Redesigning a minibinder for a PTS EIIA type-2 domain-containing protein

The target is a PTS EIIA type-2 domain-containing protein.

Target sequence: MLTKYVSKNKILLNFEAKGYKQTLKKMLACSERENHVEIIDSIIERESLMPTALGKGVAIPRIVLDDKTGTEIILAISRKGINLNSLDRLPVKIVFLCLFSKTDTHSSILAQCLRLLNDDSIRTELFAVKTEDEVVQLIKEWEEE

Starting binder sequence: DDDRDRRRRRRRIELDNYERAADASDELLDLYFEFNLENDPEFLSAFDKLRRRIRRIMIGGPSEDDVDRLERLFRRFKRRVERKNQ

The predicted pose of the binder on its target:
């Protein structure tokens, strides 16, 4: 259940940023994790080879951290969009930043994020939410269907 | 009742396909860094073809055929890289 890893205090509505570095910096400010510079540099290096801004206005930047005790997902929704070098050249409006614990099955969690964000109705509903609680409830209802 | 069971099976298959594609993507990047492929022209063309394939199937939603083919191509690539570096 994705709702295990998504909490309202790690959801950033009306998010704005310019470029990937600023996006990650602002999102990591919500994280319990420190060493943000190293995390940002590592994510950007892997993004240069395999962008996770896959199209449809979504990106799922991710890293597996050896010393993290629990997986964190930080979610940002940007109505204006962010230029993250998307594959379809469109602004990214939803960012799921995944800080994976080594003890979790991160590929299974990532697969759930991908399936959620490839759902056209979910993306539309995420743009319409007004509160962080609505985001959590939306994901919960989608998973229970 | 039968409709609910079909939806659960389809969801499970979809999740498996995404998981397999994500695993291949992460393993491809790990191989790239582990064997320093940026400095090896022999493998750069094949690496680029694999990452373009992963991108295409992720955008479209990976099918079972997509991930079967991706995994076969990746295993061949991995064997080539490992053999040269033994």
């Amino acid at each position: 259940m994705l709702t295990k890893y998504v909490s309202k205090n790690k959801i950033l509505l009306n998010f704005e940023a310019k470029g990937y570095k600023q996006t990650l910096k602002k999102m990591l400010a919500c994280s319990e994790r420190e060493n943000h510079v190293e995390i940002i540099d590592s994510i950007i290096e892997r993004e240069s080879l395999m962008p996770t801004a896959l199209g449809k206005g979504v990106a799922i930047p991710r890293i597996v951290l050896d010393d993290k005790t629990g997986t964190e997902i930080i979610l940002a929704i940007s109505r204006k969009g962010i230029n993250l070098n998307s594959l379809d050249r469109l602004p990214v409006k939803i960012v799921f930043l995944c800080l994976f614990s080594k003890t979790d099955t991160h590929s299974s969690i990532l697969a759930q994020c991908l399936r959620l964000l490839n759902d056209d109705s979910i993306r539309t509903e995420l743009f319409a939410v007004k509160t962080e609680d609505e985001v959590v409830q939306l994901i919960k209802e989608w998973e229970e269907e | 009742d039968d409709d609910r069971d079909r939806r659960r099976r389809r969801r499970r298959i979809e999740l498996d396909n995404y998981e397999r594609a994500a695993d291949a993507s992460d393993e491809l990047l790990d191989l790239y860094f582990e064997f320093n492929l940026e400095n090896d022209p022999e493998f750069l063309s094949a690496f680029d073809k694999l990452r373009r394939r992963i991108r295409r199937i992720m955008i479209g939603g990976p099918s079972e055929d997509d991930v079967d083919r991706l995994e076969r191509l990746f295993r061949r690539f991995k064997r080539r890289v490992e053999r040269k570096n033994q």

Every structure here, and every gain, loss or tie, is a computational estimate rather than a measurement.

Round 1 makes the change I54L in the binder's second helix, where Ile54 rests against the target's Met50. It is predicted to have a neutral influence on binding, so the starting sequence remains the working design. Leucine only grazes Met50, but the binder's Leu28 moves into contact with it, which may compensate.

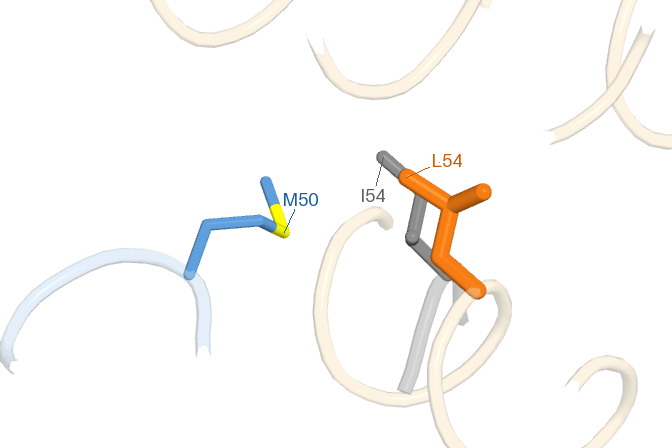
Close-up of I54L beside the target's Met50, with the old side chain in gray, the new one in orange and target residues in blue. Throughout, dashed lines are the polar contacts of just the one model drawn; the text counts only contacts that most of the models share.

Round 2 pairs S25V in the first helix with I59F in the second. Ser25 brushes the target's Met50 and Arg62, while Ile59 lies against its Leu54 and makes a backbone hydrogen bond to its Lys56. Built into the working design, the pair preserves predicted binding and is not kept. Valine settles against Met50 and phenylalanine repeats the isoleucine's contacts, so extra hydrophobic bulk seems to add little here.

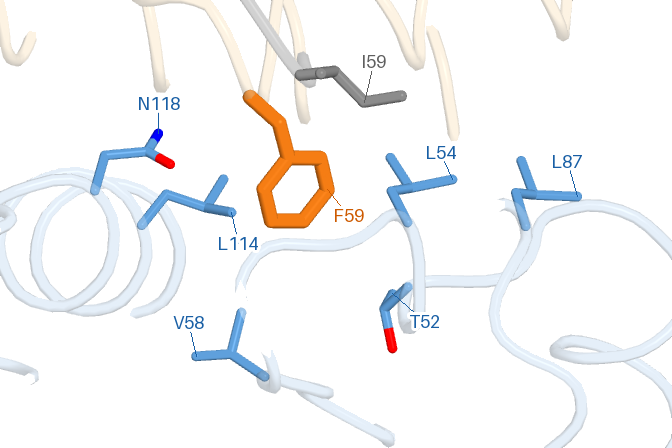
Close-up of I59F with the target's Thr52, Leu54, Val58, Leu87, Leu114 and Asn118.

Round 3 tries F33Q in the first helix, where Phe33 covers the target's Glu45, Arg46 and Leu49. The short version: likely better binding, and this becomes the working design. Glutamine keeps only the Leu49 contact, and the salt bridge to Arg46 passes from the binder's Asp30 to its Asp26. A polar side chain probably suits this charged patch better than an aromatic ring, which can screen charges from water without offering them a partner.

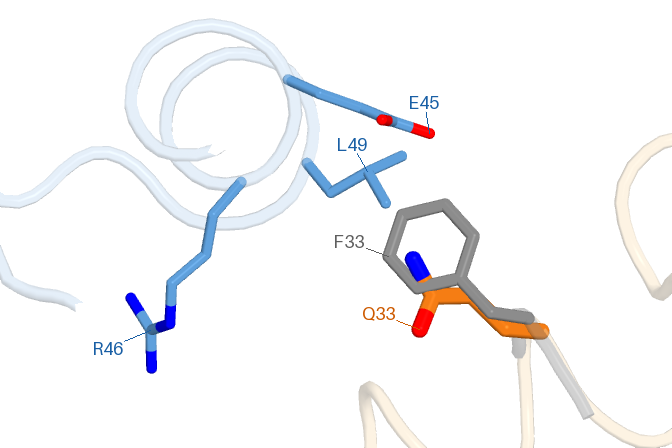
Close-up of F33Q with the target's Glu45, Arg46 and Leu49.

Round 4 tests S25G, removing a side chain that lightly touches the target's Arg46, Met50 and Arg62. The predicted verdict is neutral, and serine stays. Glycine remains just within reach of Met50, suggesting that the serine contributes little at this stage.

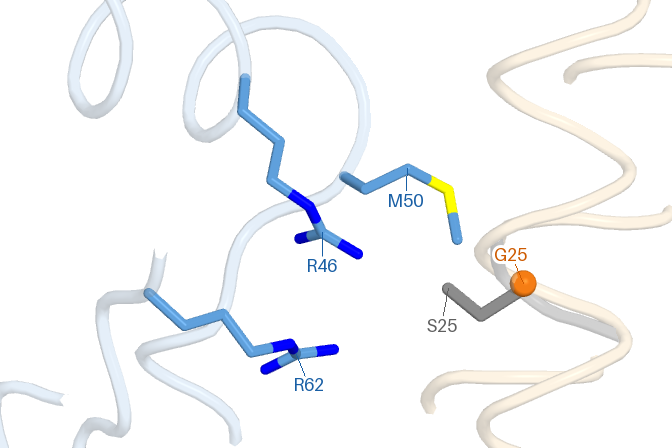
Close-up of S25G with the target's Arg46, Met50 and Arg62.

Round 5 combines L28E and R51N. Leu28, in the first helix, skims the target's Met50. Arg51, in the second, leans on Met50 and hydrogen bonds to the backbone of the target's Leu49. The pair is predicted to disfavor binding strongly and is dropped. The variant has no reliable placement on the target, so its contacts cannot be read. A charge beside the hydrophobic Met50 could be costly, but the two changes cannot be separated here.

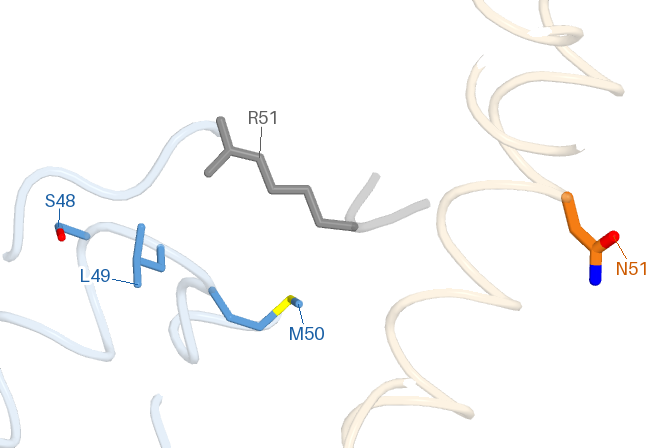
Close-up of R51N, laid onto the earlier design's pose, with the target's Ser48, Leu49 and Met50.

Round 6 brings Y18V, E19I and R51Y. In the first helix, Tyr18 spans the target's Ala111, Leu114 and Arg115 and hydrogen bonds to its Asn118, while Glu19 meets its Ser107 and Ser108, hydrogen bonding to the former. Arg51 sits at the target's Leu49 and Met50. Together the changes loosen predicted binding and are set aside. Val18 no longer reaches Arg115 or Asn118, Ile19 cannot make the hydrogen bond, and Tyr51 shifts toward the target's Pro51. The binder's Leu29 and Gln33 also lose Leu49. Giving up the reach and hydroxyl of Tyr18 is one plausible cost among several.

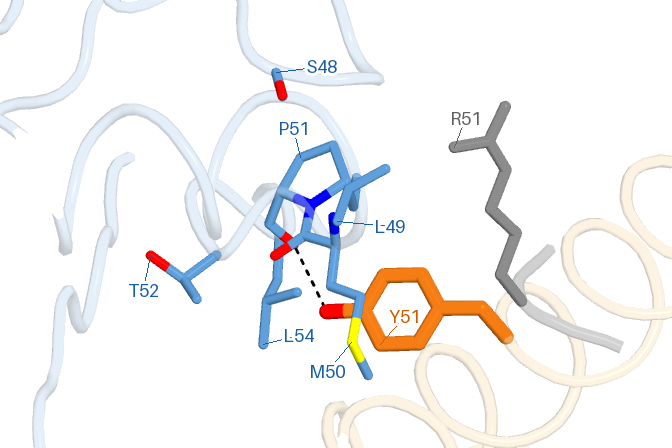
Close-up of R51Y with the target's Ser48, Leu49, Met50, Pro51, Thr52 and Leu54.

Round 7 applies M58F and I59R in the second helix. Met58 contacts the target's Leu114 and Ile59 its Leu54, and their backbones hydrogen bond to its Asn118 and Lys56 respectively. Binding is likely better, and both changes enter the working design. The old contacts survive, Arg59 adds a hydrogen bond to the backbone of Leu54, and the binder's Gln33 gains one to the target's Glu45. Arginine's long stem can cover a leucine while its tip finds a carbonyl, and phenylalanine offers Leu114 a broad, rigid face. Either could account for the gain.

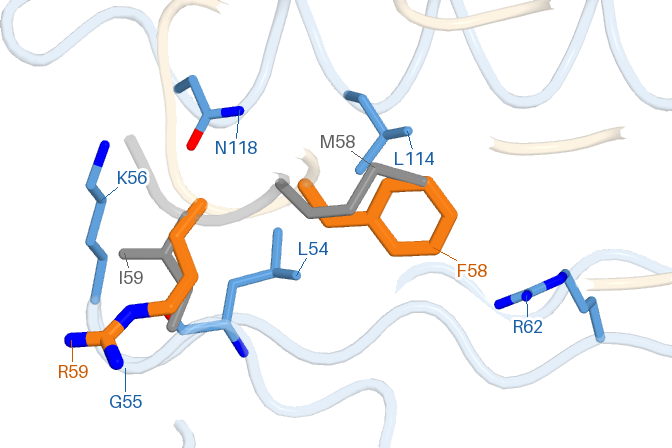
Close-up of M58F and I59R with the target's Leu54, Gly55, Lys56, Arg62, Leu114 and Asn118.

Round 8 makes E19A, trimming a glutamate that now lies against the target's Ser107 and Ser108. The computed verdict is a tie, and the working design stands. Alanine touches only Ser107, so the glutamate's length and charge appear dispensable.

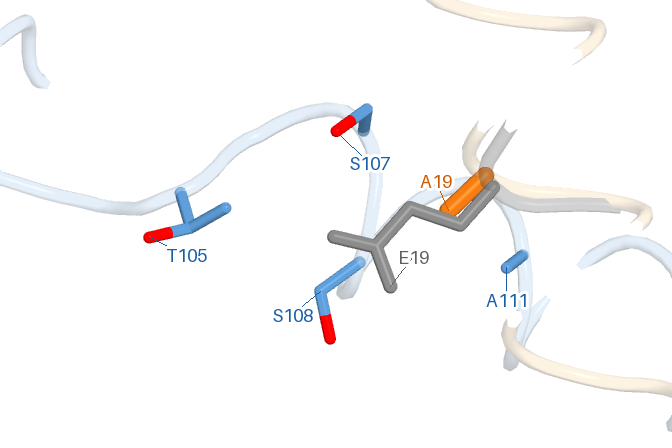
Close-up of E19A with the target's Thr105, Ser107, Ser108 and Ala111.

Round 9 groups L15N, R51K and G60A. Leu15, in the first helix, nestles against the target's Ala111, Gln112 and Arg115. Arg51 holds the target's Leu49 and Met50, and Gly60, in a loop, grazes its Asn118. The set is predicted to disfavor binding sharply and is discarded. Lys51 reproduces the arginine's contacts, Ala60 has no stable partner, and Asn15 makes only faint contact with the leucine's three neighbors. Lost hydrophobic packing at position 15 is the natural suspect, though alanine could also strain a loop shaped around glycine.

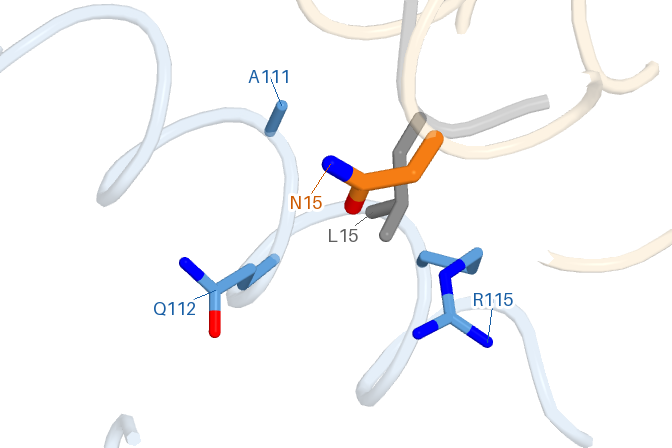
Close-up of L15N with the target's Ala111, Gln112 and Arg115.

Round 10 introduces Y32L, I54L and F58M, at residues that rest on the target's Leu49, Met50 and Leu114 respectively. In the working design they weaken predicted binding, and none is kept. Each replacement retains its partner, although the binder's Arg51 loses its hydrogen bond to the Leu49 backbone. Since I54L alone was neutral earlier, the loss may come from removing one or both aromatic rings.

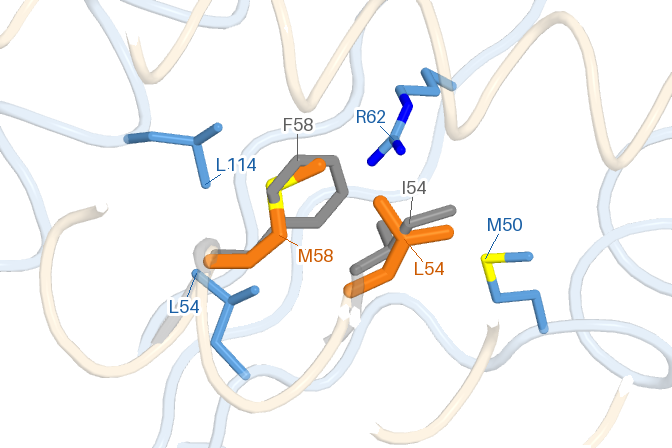
Close-up of F58M and I54L with the target's Met50, Leu54, Arg62 and Leu114.

Round 11 joins S25G, R51N and R55Q. Ser25 is in loose contact with the target's Met50 and Arg62, Arg51 still engages its Leu49 and Met50, and Arg55, in the second helix, hydrogen bonds to the backbone of its Ala53. In short, there is likely no change in binding, and the working design stays. Asn51 keeps both of the arginine's contacts, while Gln55 bonds to the backbone of the target's Pro51 instead. With asparagine tolerated here, L28E looks the likelier cause of the loss in round 5, although the surrounding sequence differs.

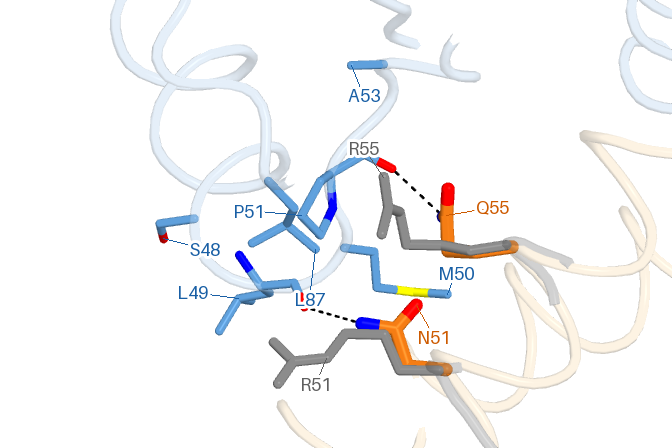
Close-up of R51N and R55Q with the target's Ser48, Leu49, Met50, Pro51, Ala53 and Leu87.

Round 12 makes E19A, A22D and R55L. Glu19 touches the target's Ser107 and Ser108, Ala22 in the first helix touches its Ser107 and Leu110, and Arg55 bonds to its Ala53 backbone. The predicted verdict is a gain, and all three are carried forward. Asp22 keeps the alanine's contacts and adds a salt bridge to the target's Arg62 and a hydrogen bond to Ser107. Leu55 fits against the target's nonpolar Met50, Pro51 and Leu87. Ala19 again touches only Ser107, and E19A alone was neutral, so the benefit probably comes from the new charge pair, the new hydrophobic packing or both.

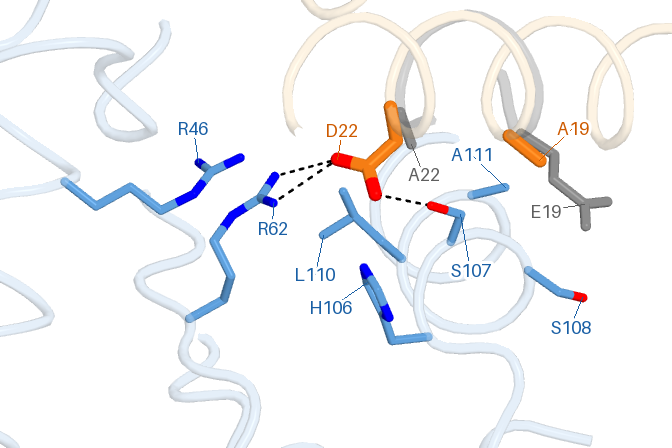
Close-up of A22D and E19A with the target's Arg46, Arg62, His106, Ser107, Ser108, Leu110 and Ala111.

Round 13 tests L29V in the first helix, where Leu29 sits among the target's Arg46, Leu49 and Met50. Its predicted influence on binding is neutral, and leucine is retained. Valine reaches all three, so a somewhat smaller hydrophobic side chain appears sufficient.

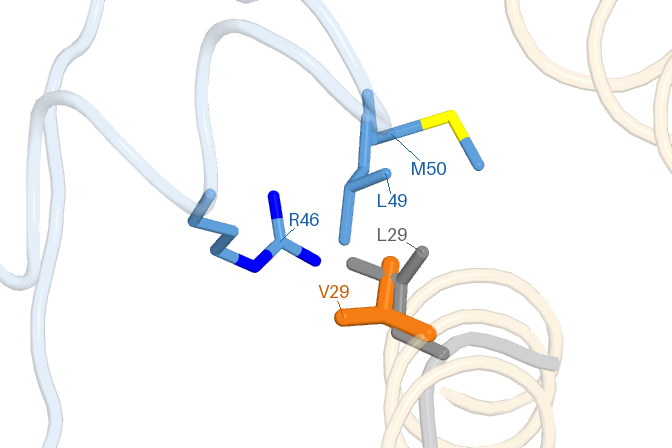
Close-up of L29V with the target's Arg46, Leu49 and Met50.

Round 14 pairs E14Y with D22E. Glu14, in the first helix, only brushes the target's Arg115, while Asp22 ties together its Arg62, Ser107 and Leu110. The changes loosen predicted binding and are left out. Tyr14 lies against Arg115, and Glu22 forms salt bridges to both Arg62 and the target's Arg46 but gives up the hydrogen bond to Ser107. The shorter aspartate may fit this spot better, or removing an acid near Arg115 may be the cost.

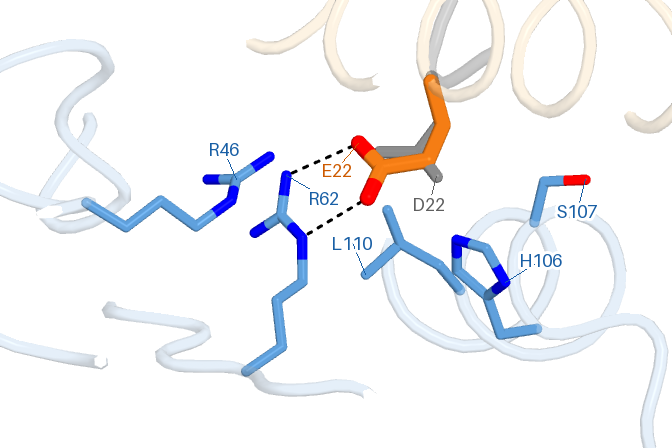
Close-up of D22E with the target's Arg46, Arg62, His106, Ser107 and Leu110.

Round 15 makes D23N, D26V and L29A along the first helix. Asp23 hydrogen bonds to the target's Ser107, Asp26 pairs with its Arg46 and hydrogen bonds to its His106, and Leu29 contacts its Arg46, Leu49 and Met50. Binding is likely worse, and the working design is unchanged. Asn23 still bonds to Ser107, but Val26 forfeits both polar interactions and Ala29 reaches only Arg46. These losses at positions 26 and 29 offer the simplest explanation.

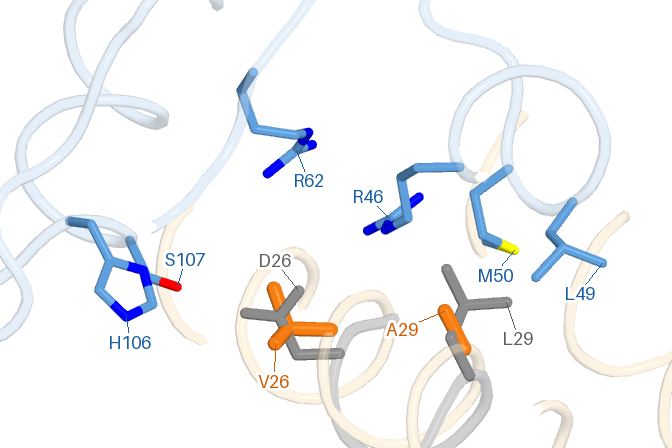
Close-up of L29A and D26V with the target's Arg46, Leu49, Met50, Arg62, His106 and Ser107.

Round 16 tries R11Q and R59I. Arg11, in the first helix, lies against the target's Arg115 despite their like charges and hydrogen bonds to the backbone of its Glu143 and Glu145. Arg59 covers the target's Leu54 and bonds to its backbone. The computed verdict is a loss, so both arginines stay. Gln11 and Ile59 keep the packing but lose those hydrogen bonds, which suggests that at least one arginine matters for its ability to reach backbone carbonyls.

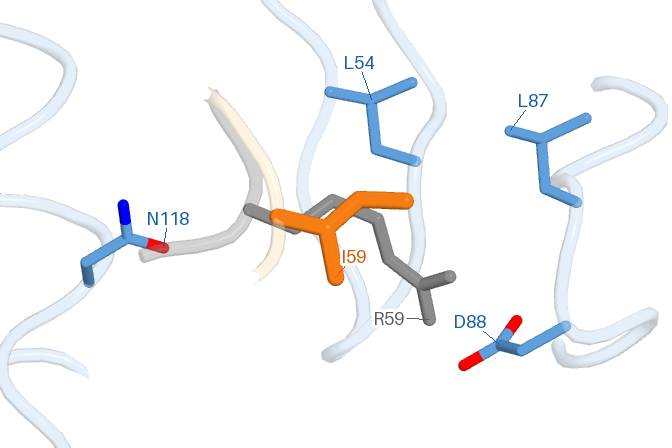
Close-up of R59I with the target's Leu54, Leu87, Asp88 and Asn118.

Round 17 combines E14R, D26E and L29Y. Glu14 is at the fringe of the target's Arg115, Asp26 engages its Arg46 and His106, and Leu29 meets its Arg46, Leu49 and Met50. The combination is predicted to disfavor binding and is not adopted. Arg14 puts a positive charge against Arg115, and Glu26 adds a salt bridge to the target's Arg62 but loses the His106 hydrogen bond. Tyr29 keeps the leucine's partners, while the binder's Ser25 and Leu55 lose Met50. Repulsion, crowding by the tyrosine or the lost hydrogen bond could each be responsible.

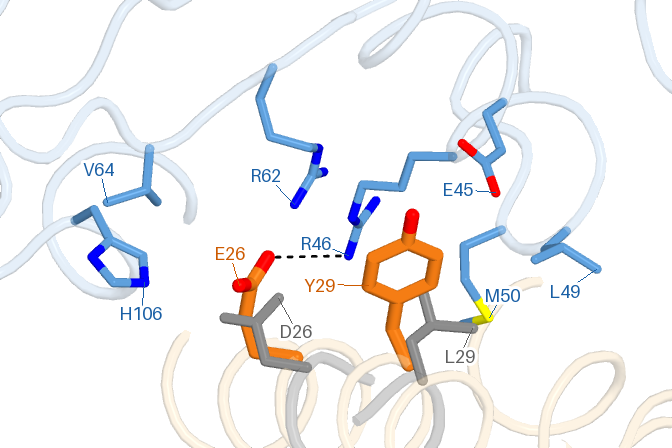
Close-up of D26E and L29Y with the target's Glu45, Arg46, Leu49, Met50, Arg62, Val64 and His106.

The best design overall is the one from round 12, carrying E19A, A22D, F33Q, R55L, M58F and I59R. It is predicted to bind far better than the start, with a confidently modelled interface.

Final binder sequence: DDDRDRRRRRRRIELDNYARADDASDELLDLYQEFNLENDPEFLSAFDKLRRRILRIFRGGPSEDDVDRLERLFRRFKRRVERKNQ

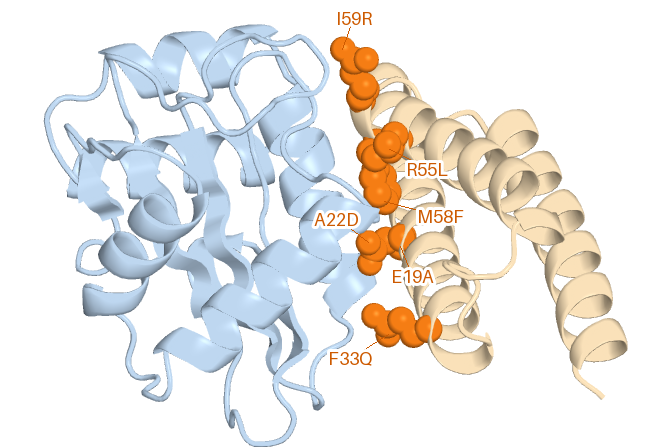
The whole final complex, with the target in pale blue, the binder in pale orange and the side chains that differ from the start as orange spheres.

For this target, the predictions favor two hydrophobic contact areas with short acids between them. The target's Leu49, Met50 and Pro51 are best covered by leucine or valine at binder position 29, along with Tyr32, Ile54 and Leu55. Its helical face from Ala111 to Asn118 is met by the binder's Leu15, Tyr18 and Phe58. Between these areas, aspartates at binder positions 22 and 26 pair with the target's Arg62 and Arg46 while hydrogen bonding to its Ser107 and His106. At the edges, the predictions favor arginines at binder positions 11 and 59 that reach the target's backbone, and glutamine over phenylalanine at 33. Binder positions 19, 25 and 51 appear more forgiving.

The predictions argue against a charge at binder position 28, a small polar residue at 15, shrinking the aromatic residues, and alanine or tyrosine at 29. They also disfavor removing the acid at 26 or lengthening either central aspartate, even when that adds a salt bridge. These warnings are inferences, since each comes from changes tested in combination.